# Reading a minibinder interface on a bacterial DUF7662 protein

The starting design is a 65-residue minibinder that lays two helices against its target, a bacterial DUF7662 domain-containing protein.

Target sequence: MPGKYEPLELYLRAVSDKKNEITLSFTDVERIIGAKLPASAMAHQAWWGNQRDTRNRPQAHAWLSAGFRVDMVNQNGANASVRFIRRTKDSLQNP

Starting design: QQQQQKKKTEREIFTKEILLEILQITMKQLEEAAAAGGKEVKKKKKDLRKVLKVLQKLQQQQQQQ

Predicted complex (target, then binder):
């Protein structure tokens, strides 16, 4: 079984190199990972943080490893979405 | 007992569907890279291998069960 957020990593790696940003609704994210987002993702902006230490944050490992960072999150129900921005070519990539 | 197994089976089916969608997108990008003079072909092949490896892992787990 792949990790819960591994499909998100693979999806972001498939974003065209010509696109430096992509916005996904929370419904899109749930479709990609095949599971519901946890309550913390819905309630806490910190869940979407870009801290480099991802040992207990597999969601952040997924987008950081794919070369993205979260730029903005909107947690308003019907408009819930997250914007990922492609990182510069080195500094935030984790193992 | 049936609810927990049904929940796992639905997640596995849904995960396979999204990975196949990603595979289709990645294959299209590889074709576009080749048509555009071959830039990025190696990168897209690497991405494709990652998706295939995850699909193979999922398929092997289903075979064991």
């Amino acid at each position: 079984m792949p990790g819960k957020y591994e499909p998100l990593e693979l999806y972001l790696r498939a974003v065209s190199d010509k696109k430096n940003e992509i916005t996904l609704s929370f419904t899109d994210v749930e479709r990609i990972i095949g599971a519901k987002l946890p309550a913390s993702a819905m309630a806490h902006q910190a869940w979407w943080g870009n801290q480099r230490d991802t040992r207990n944050r597999p969601q952040a490992h997924a987008w950081l490893s794919a070369g993205f960072r979260v730029d903005m999150v909107n947690q308003n129900g019907a408009n819930a979405s997250v914007r990922f921005i492609r990182r510069t070519k080195d500094s935030l990539q984790n193992p | 007992q049936q609810q927990q197994q049904k929940k796992k089976t639905e997640r596995e089916i849904f995960t396979k569907e999204i990975l196949l969608e990603i595979l289709q997108i990645t294959m299209k990008q590889l074709e576009e890279a080749a048509a555009a003079g071959g830039k990025e072909v190696k990168k897209k092949k690497k991405d494709l291998r990652k998706v295939l490896k995850v699909l193979q892992k999922l398929q092997q787990q289903q075979q064991q069960q």

On the binder's first helix, Phe14 rests against the target's Arg31, Ile18 against Ile32, and Ile22 against Leu10 and Tyr11, while Gln29 hydrogen-bonds to the backbone of the target's Ala14. On the second helix, Lys50, Val54 and Gln61 follow the target from Arg13 back to Met1.

Every structure and binding effect here comes from computation, not experiment. Each round mutates the baseline, the best binder design so far.

## Round 1: arginine 11 to asparagine, phenylalanine 14 to tyrosine

In the first helix, Arg11 grazes the target's Gly34 and Ala35, and Phe14 leans on its Arg31. The predicted change in binding is essentially nil, so the baseline stays. Asn11 still brushes Gly34, and Tyr14 keeps the Arg31 contact, probably because either ring can lie along an arginine.

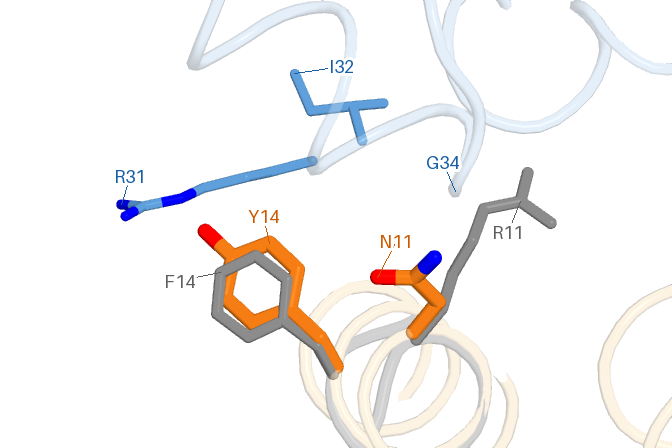
Arginine 11 to asparagine and phenylalanine 14 to tyrosine, old binder overlaid on the new pose, with old side chains gray, new ones orange and target Arg31, Ile32 and Gly34 blue. Throughout, dashed lines are the polar contacts of just the one model drawn; some don't hold up in repeat predictions, and the text doesn't count them.

## Round 2: isoleucine 22 to valine

Ile22, in the first helix, touches the target's Leu10 and Tyr11. The variant's predicted affinity exceeds the baseline's, and Val22 is carried forward. It keeps only Tyr11, while the binder's Ile18 gains contact with the target's Arg31. Losing a methyl group may let the helix settle more comfortably.

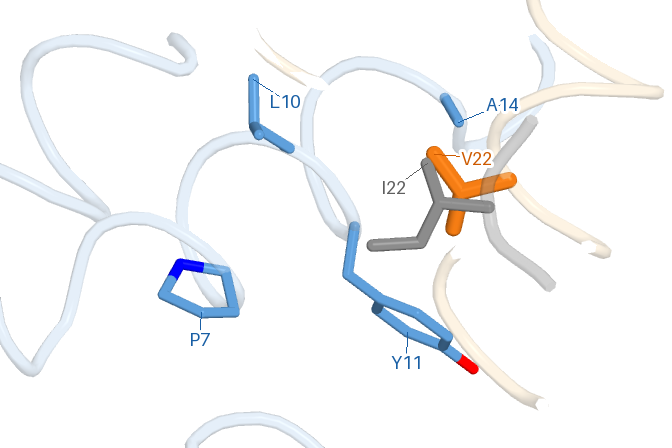
Isoleucine 22 to valine, near target Leu10 and Tyr11.

## Round 3: lysine 44 to methionine, glutamine 61 to glutamate

In the second helix, Lys44 hydrogen-bonds to the backbone of the target's Arg13, and Gln61 touches its Met1. This variant is predicted to be a much weaker binder and is dropped. It has no reliable placement on the target. Methionine cannot donate lysine's hydrogen bond, though the new charge at 61 could also matter.

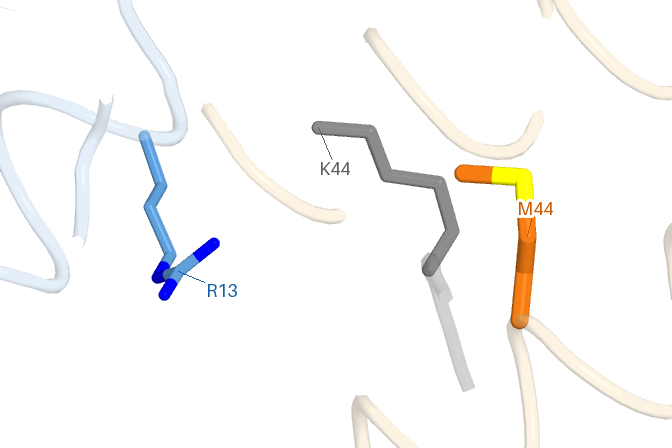
Lysine 44 to methionine, overlaid on the earlier pose near target Arg13.

## Round 4: glutamine 29 to asparagine, valine 51 to leucine

Gln29 bonds to the target's Ala14 backbone, and Val51, on the second helix, meets its Leu10. Modelled binding deteriorates, and the baseline holds. Leu51 retains Leu10, but Asn29 only skims Ala14. The shorter amide probably cannot reach the backbone, although leucine's bulk may contribute.

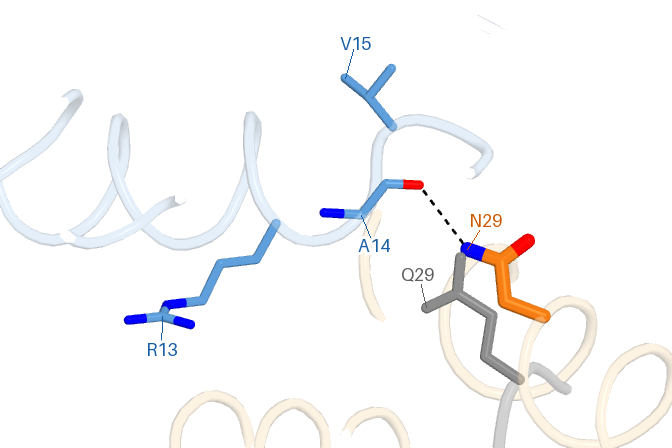
Glutamine 29 to asparagine, near target Ala14.

## Round 5: isoleucine 25 to tyrosine

Ile25, in the first helix, lightly touches the target's Ala14. With tyrosine, expected binding is greatly diminished, and the mutation is discarded. No dependable pose emerges, suggesting that a light contact need not mean room for a ring.

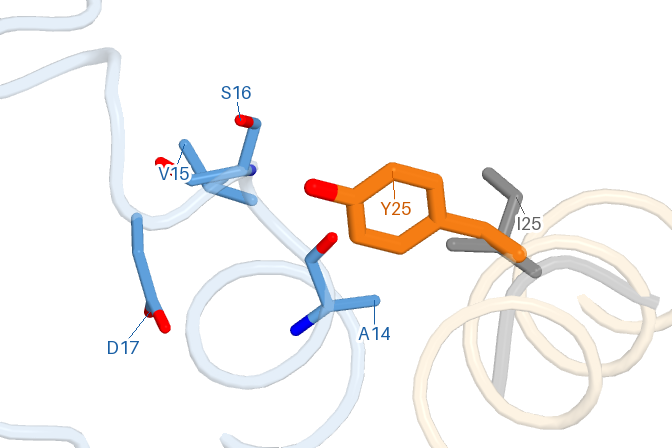
Isoleucine 25 to tyrosine, overlaid on the earlier pose near target Ala14 and Val15.

## Round 6: isoleucine 18 to methionine, lysine 50 to glutamate

Ile18 nestles against the target's Tyr11, Arg31 and Ile32. Lys50 forms a salt bridge with the target's Glu9, touches Leu10 and sits near the like-charged Arg13. The baseline is predicted to remain by far the better binder. The variant's position is uncertain. Glu50 would face Glu9 with the same charge, and flexible methionine may fit less snugly than isoleucine.

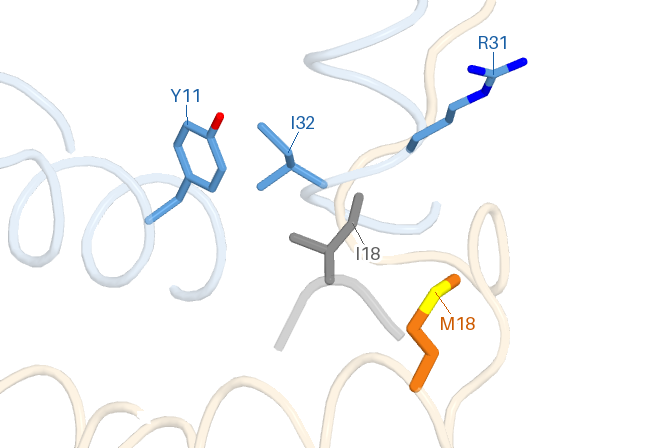
Isoleucine 18 to methionine, overlaid on the earlier pose near target Tyr11, Arg31 and Ile32.

## Round 7: glutamine 29 to tryptophan, lysine 57 to leucine

Gln29 holds the target's Ala14 backbone, while Lys57, in the second helix, lies against its Pro2. The computed change is a large decrease in binding, so neither mutation stays. The binder cannot be placed with confidence. Tryptophan may be too bulky for glutamine's hydrogen bond, but leucine's share is unknown.

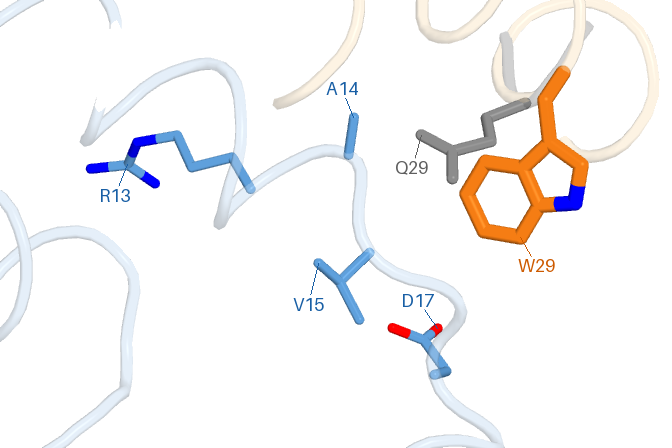
Glutamine 29 to tryptophan, overlaid on the earlier pose near target Ala14.

## Round 8: glutamine 29 to arginine, lysine 43 to leucine

Gln29 has its bond to the target's Ala14, whereas Lys43, in the second helix, has no consistent partner. Predicted affinity trails the baseline's by a wide margin, and the pair is dropped. No trustworthy pose results. Arginine can donate hydrogen bonds, but its length and charge may not suit this spot.

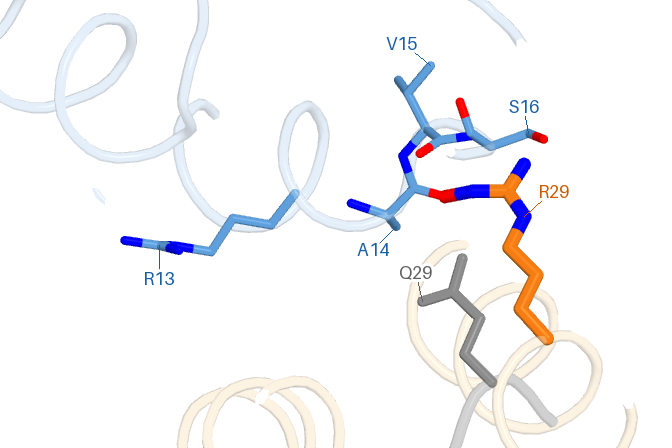
Glutamine 29 to arginine, near target Arg13 and Ala14.

## Round 9: arginine 11 to isoleucine, leucine 19 to isoleucine

In this baseline's first helix, Arg11 lies over the target's Gly34 and Ala35, and Leu19 meets its Pro7. The variant is modelled as a far weaker binder and set aside. Its placement is unresolved. Both new side chains branch close to the backbone, which might disturb helix packing.

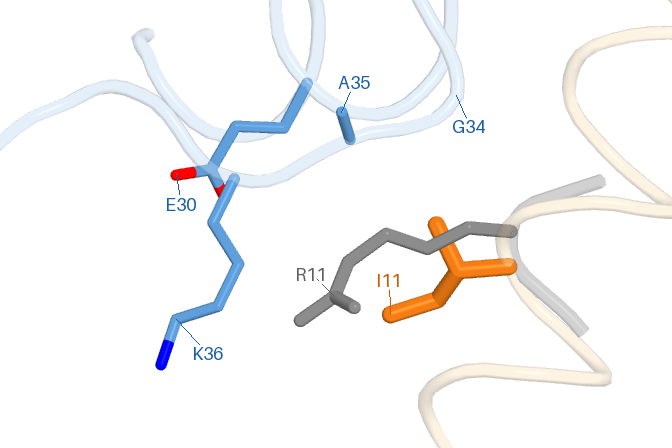
Arginine 11 to isoleucine, overlaid on the earlier pose near target Gly34 and Ala35.

## Round 10: valine 22 to isoleucine, glutamine 29 to phenylalanine

Val22 touches the target's Tyr11, and Gln29 bonds to its Ala14. Predicted binding deteriorates sharply, leaving the baseline in place. No convincing pose appears. Restoring Ile22 undoes an earlier gain, but the starting design accommodated it, so suspicion falls more on Phe29, which cannot donate the hydrogen bond.

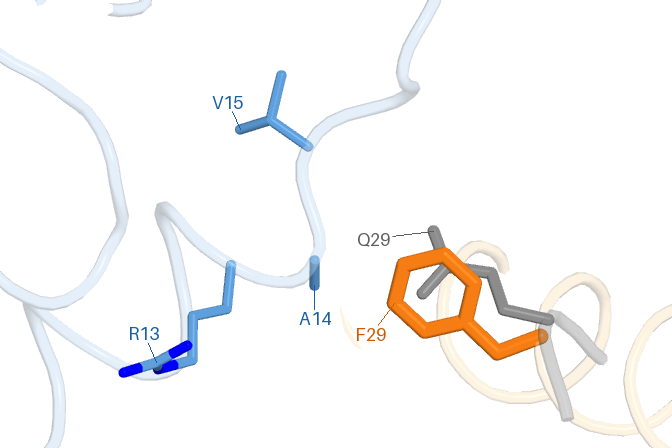
Glutamine 29 to phenylalanine, near target Ala14.

## Round 11: aspartate 47 to arginine

Asp47, in the second helix, lies against the target's Arg13 in a salt bridge. Given arginine, the model expects greatly diminished binding, and Asp47 stays. The variant finds no clear seat, plausibly because a larger, positive side chain now confronts Arg13.

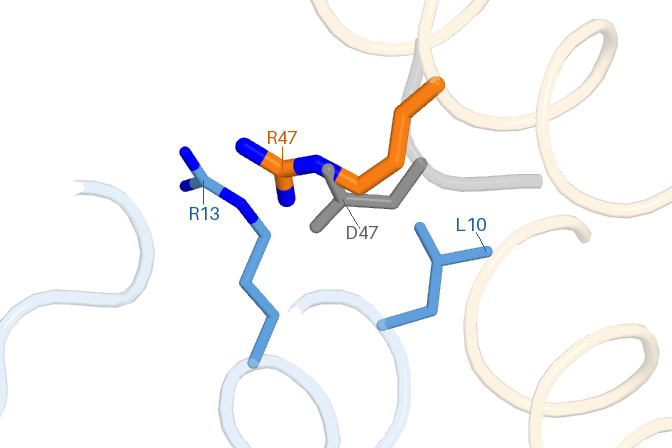
Aspartate 47 to arginine, near target Leu10 and Arg13.

## Round 12: glutamine 1 to asparagine, lysine 50 to arginine

Gln1, at the binder's tip, makes no lasting contact. Lys50 pairs with the target's Glu9, touches Leu10 and neighbors Arg13. This variant is predicted to far outperform the baseline, and both mutations are carried forward.

Asn1 stays uninvolved, while Arg50 keeps lysine's contacts and adds packing and a salt bridge with the target's Glu6. Arginine's broad charged group can span neighboring carboxylates, making it the likely cause, though it is not tested alone. Elsewhere, the binder's Ile25 settles onto the target's Ala14, Leu19 eases off Pro7, Glu40 leaves the like-charged Asp17, and Asp47 loses its salt bridge to Arg13.

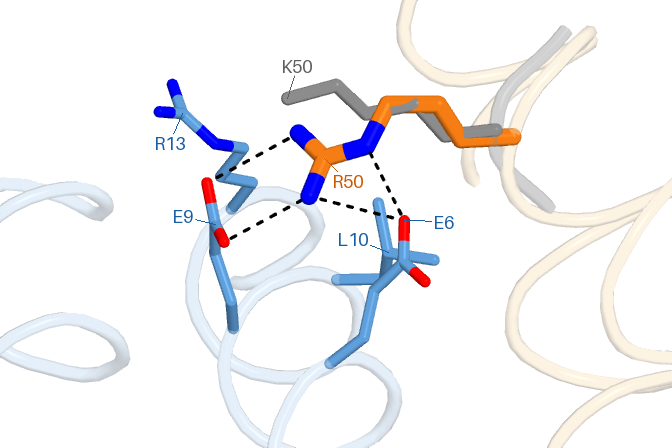
Lysine 50 to arginine, near target Glu6, Glu9, Leu10 and Arg13.

## Round 13: leucine 19 to arginine, lysine 44 to arginine

Leu19 now only brushes the target's Pro7, and Lys44 bonds to its Arg13 backbone. The predicted change is a steep drop in binding, so the baseline stands. The pose is unreliable. Arg19 would put charge beside a nonpolar proline, and Arg44 may lack lysine's bonding geometry.

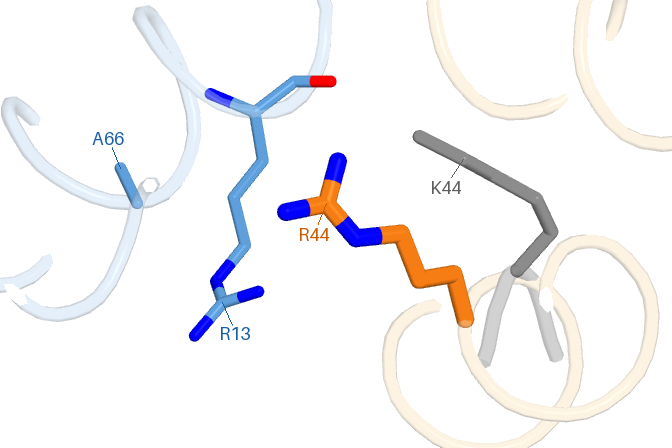
Lysine 44 to arginine, overlaid on the earlier pose near target Arg13 and Ala66.

## Round 14: arginine 11 to asparagine, threonine 15 to asparagine

Arg11 covers the target's Gly34 and Ala35. Thr15, a helical turn along, touches Gly34 and hydrogen-bonds to the backbone of the target's Arg31 and Gly34. Computed affinity falls short of the baseline's, and neither mutation is kept.

Asn11 just grazes Arg31 and Gly34. Asn15 still touches Gly34 but bonds to the target's Ile32 backbone instead, and the binder's Leu19 regains Pro7. Since Asn11 seemed tolerated in round 1, losing threonine's hydrogen bonds is the likelier cost.

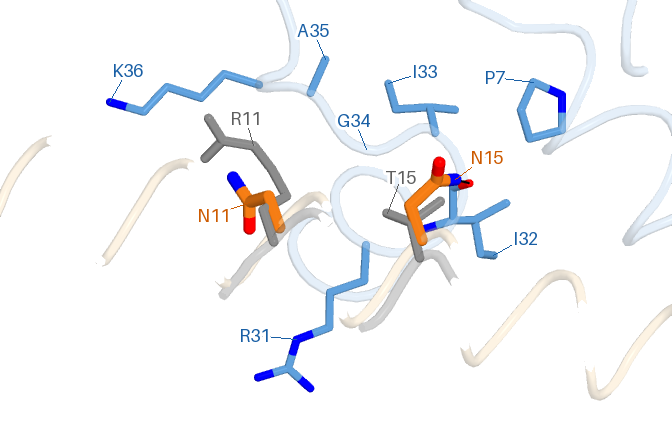
Threonine 15 to asparagine and arginine 11 to asparagine, near target Arg31, Ile32 and Gly34.

## Round 15: arginine 11 to phenylalanine, isoleucine 25 to phenylalanine

Arg11 rests on the target's Gly34 and Ala35, and Ile25 on its Ala14. The variant is predicted to be a much weaker binder and is abandoned. Its docking is uncertain. A ring at 25 may again cause crowding, though Phe11 could share the blame.

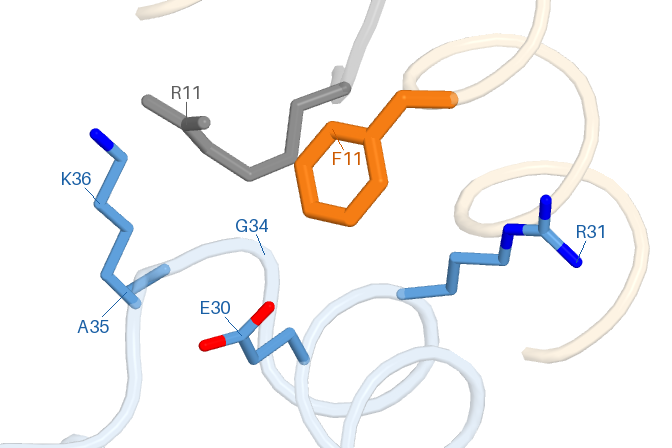
Arginine 11 to phenylalanine, near target Gly34 and Ala35.

## Round 16: leucine 19 to tyrosine

Leu19 makes glancing contact with the target's Pro7. Modelled binding deteriorates greatly, so leucine remains. Tyr19 actually sits more fully against Pro7, and the contacts do not explain the loss.

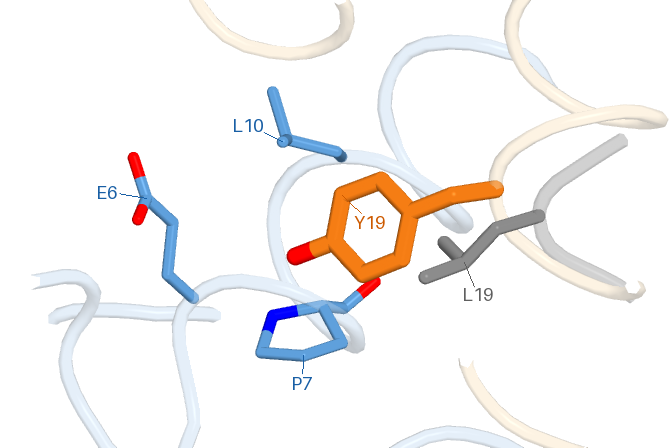
Leucine 19 to tyrosine, near target Glu6, Pro7 and Leu10.

## Round 17: valine 51 to arginine

Val51 sits against the target's Leu10. With arginine there, the model expects far poorer binding, and valine stays. No stable placement is found, probably because a long, charged side chain suits this hydrophobic contact badly.

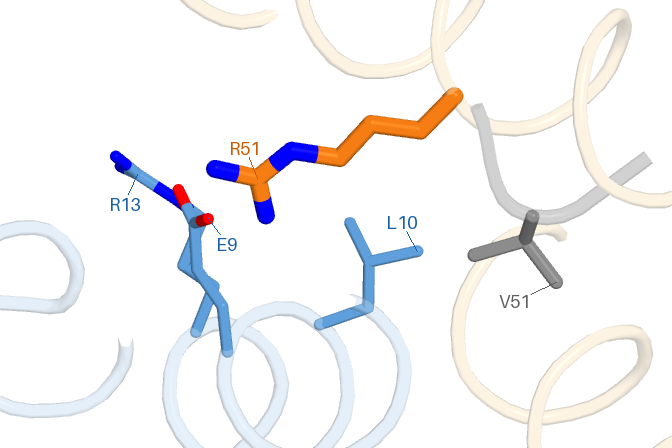
Valine 51 to arginine, overlaid on the earlier pose near target Leu10.

## Round 18: lysine 43 to arginine, valine 54 to isoleucine

Lys43 has no regular partner, and Val54 only skims the target's Glu6, Pro7 and Leu10. The variant is predicted to outperform the baseline, and both mutations are kept.

Ile54 presses against the target's Pro2, Glu6 and Pro7, and Arg43 lies against its Arg13 despite their shared charge. The binder's Asp47 gains contact with the target's Leu10, and Glu40 returns near Asp17. Isoleucine's extra methyl may fill a gap, and arginines can stack, so either mutation could help.

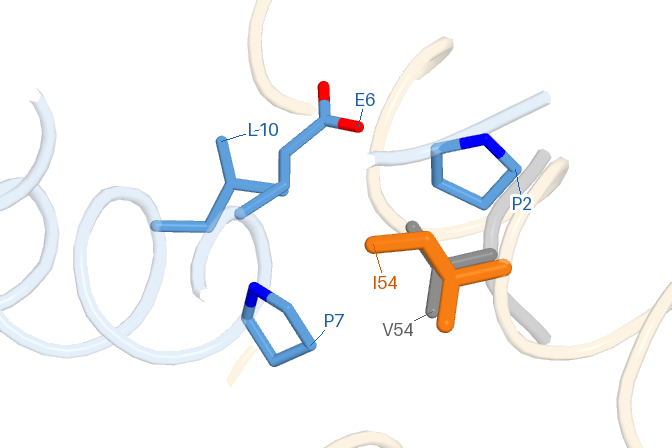
Valine 54 to isoleucine, near target Pro2, Glu6, Pro7 and Leu10.

## The resulting design

The best design overall carries Asn1, Val22, Arg43, Arg50 and Ile54. Its interface is confidently modelled, and it is predicted to bind far better than the starting design.

Final design: NQQQQKKKTEREIFTKEILLEVLQITMKQLEEAAAAGGKEVKRKKKDLRRVLKILQKLQQQQQQQ

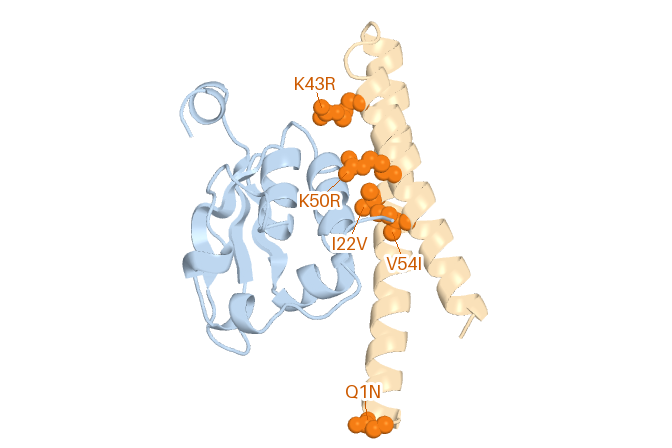
The final complex, target pale blue and binder pale orange, with side chains that differ from the start as orange spheres.

## What this target wants from a binder

The predictions favor compact aliphatic side chains at the center: binder Ile18 and Val22 against the target's Tyr11, Ile25 against Ala14, Val51 against Leu10, and Ile54 against Pro2 and Pro7. An aromatic ring at binder position 14 suits the target's Arg31.

Around this core, they favor binder Arg50 reaching the target's Glu6 and Glu9, and hydrogen bonds to the target's backbone from Thr15, Gln29 and Lys44. Every variant replacing one of these donors fares worse, though always alongside another mutation.

The clearest things to avoid, each predicted to be costly alone, are tyrosine at binder positions 19 or 25 and arginine at 47 or 51. Positive charge appears to depend on placement, since arginine at 43 and 50 belongs to the best design.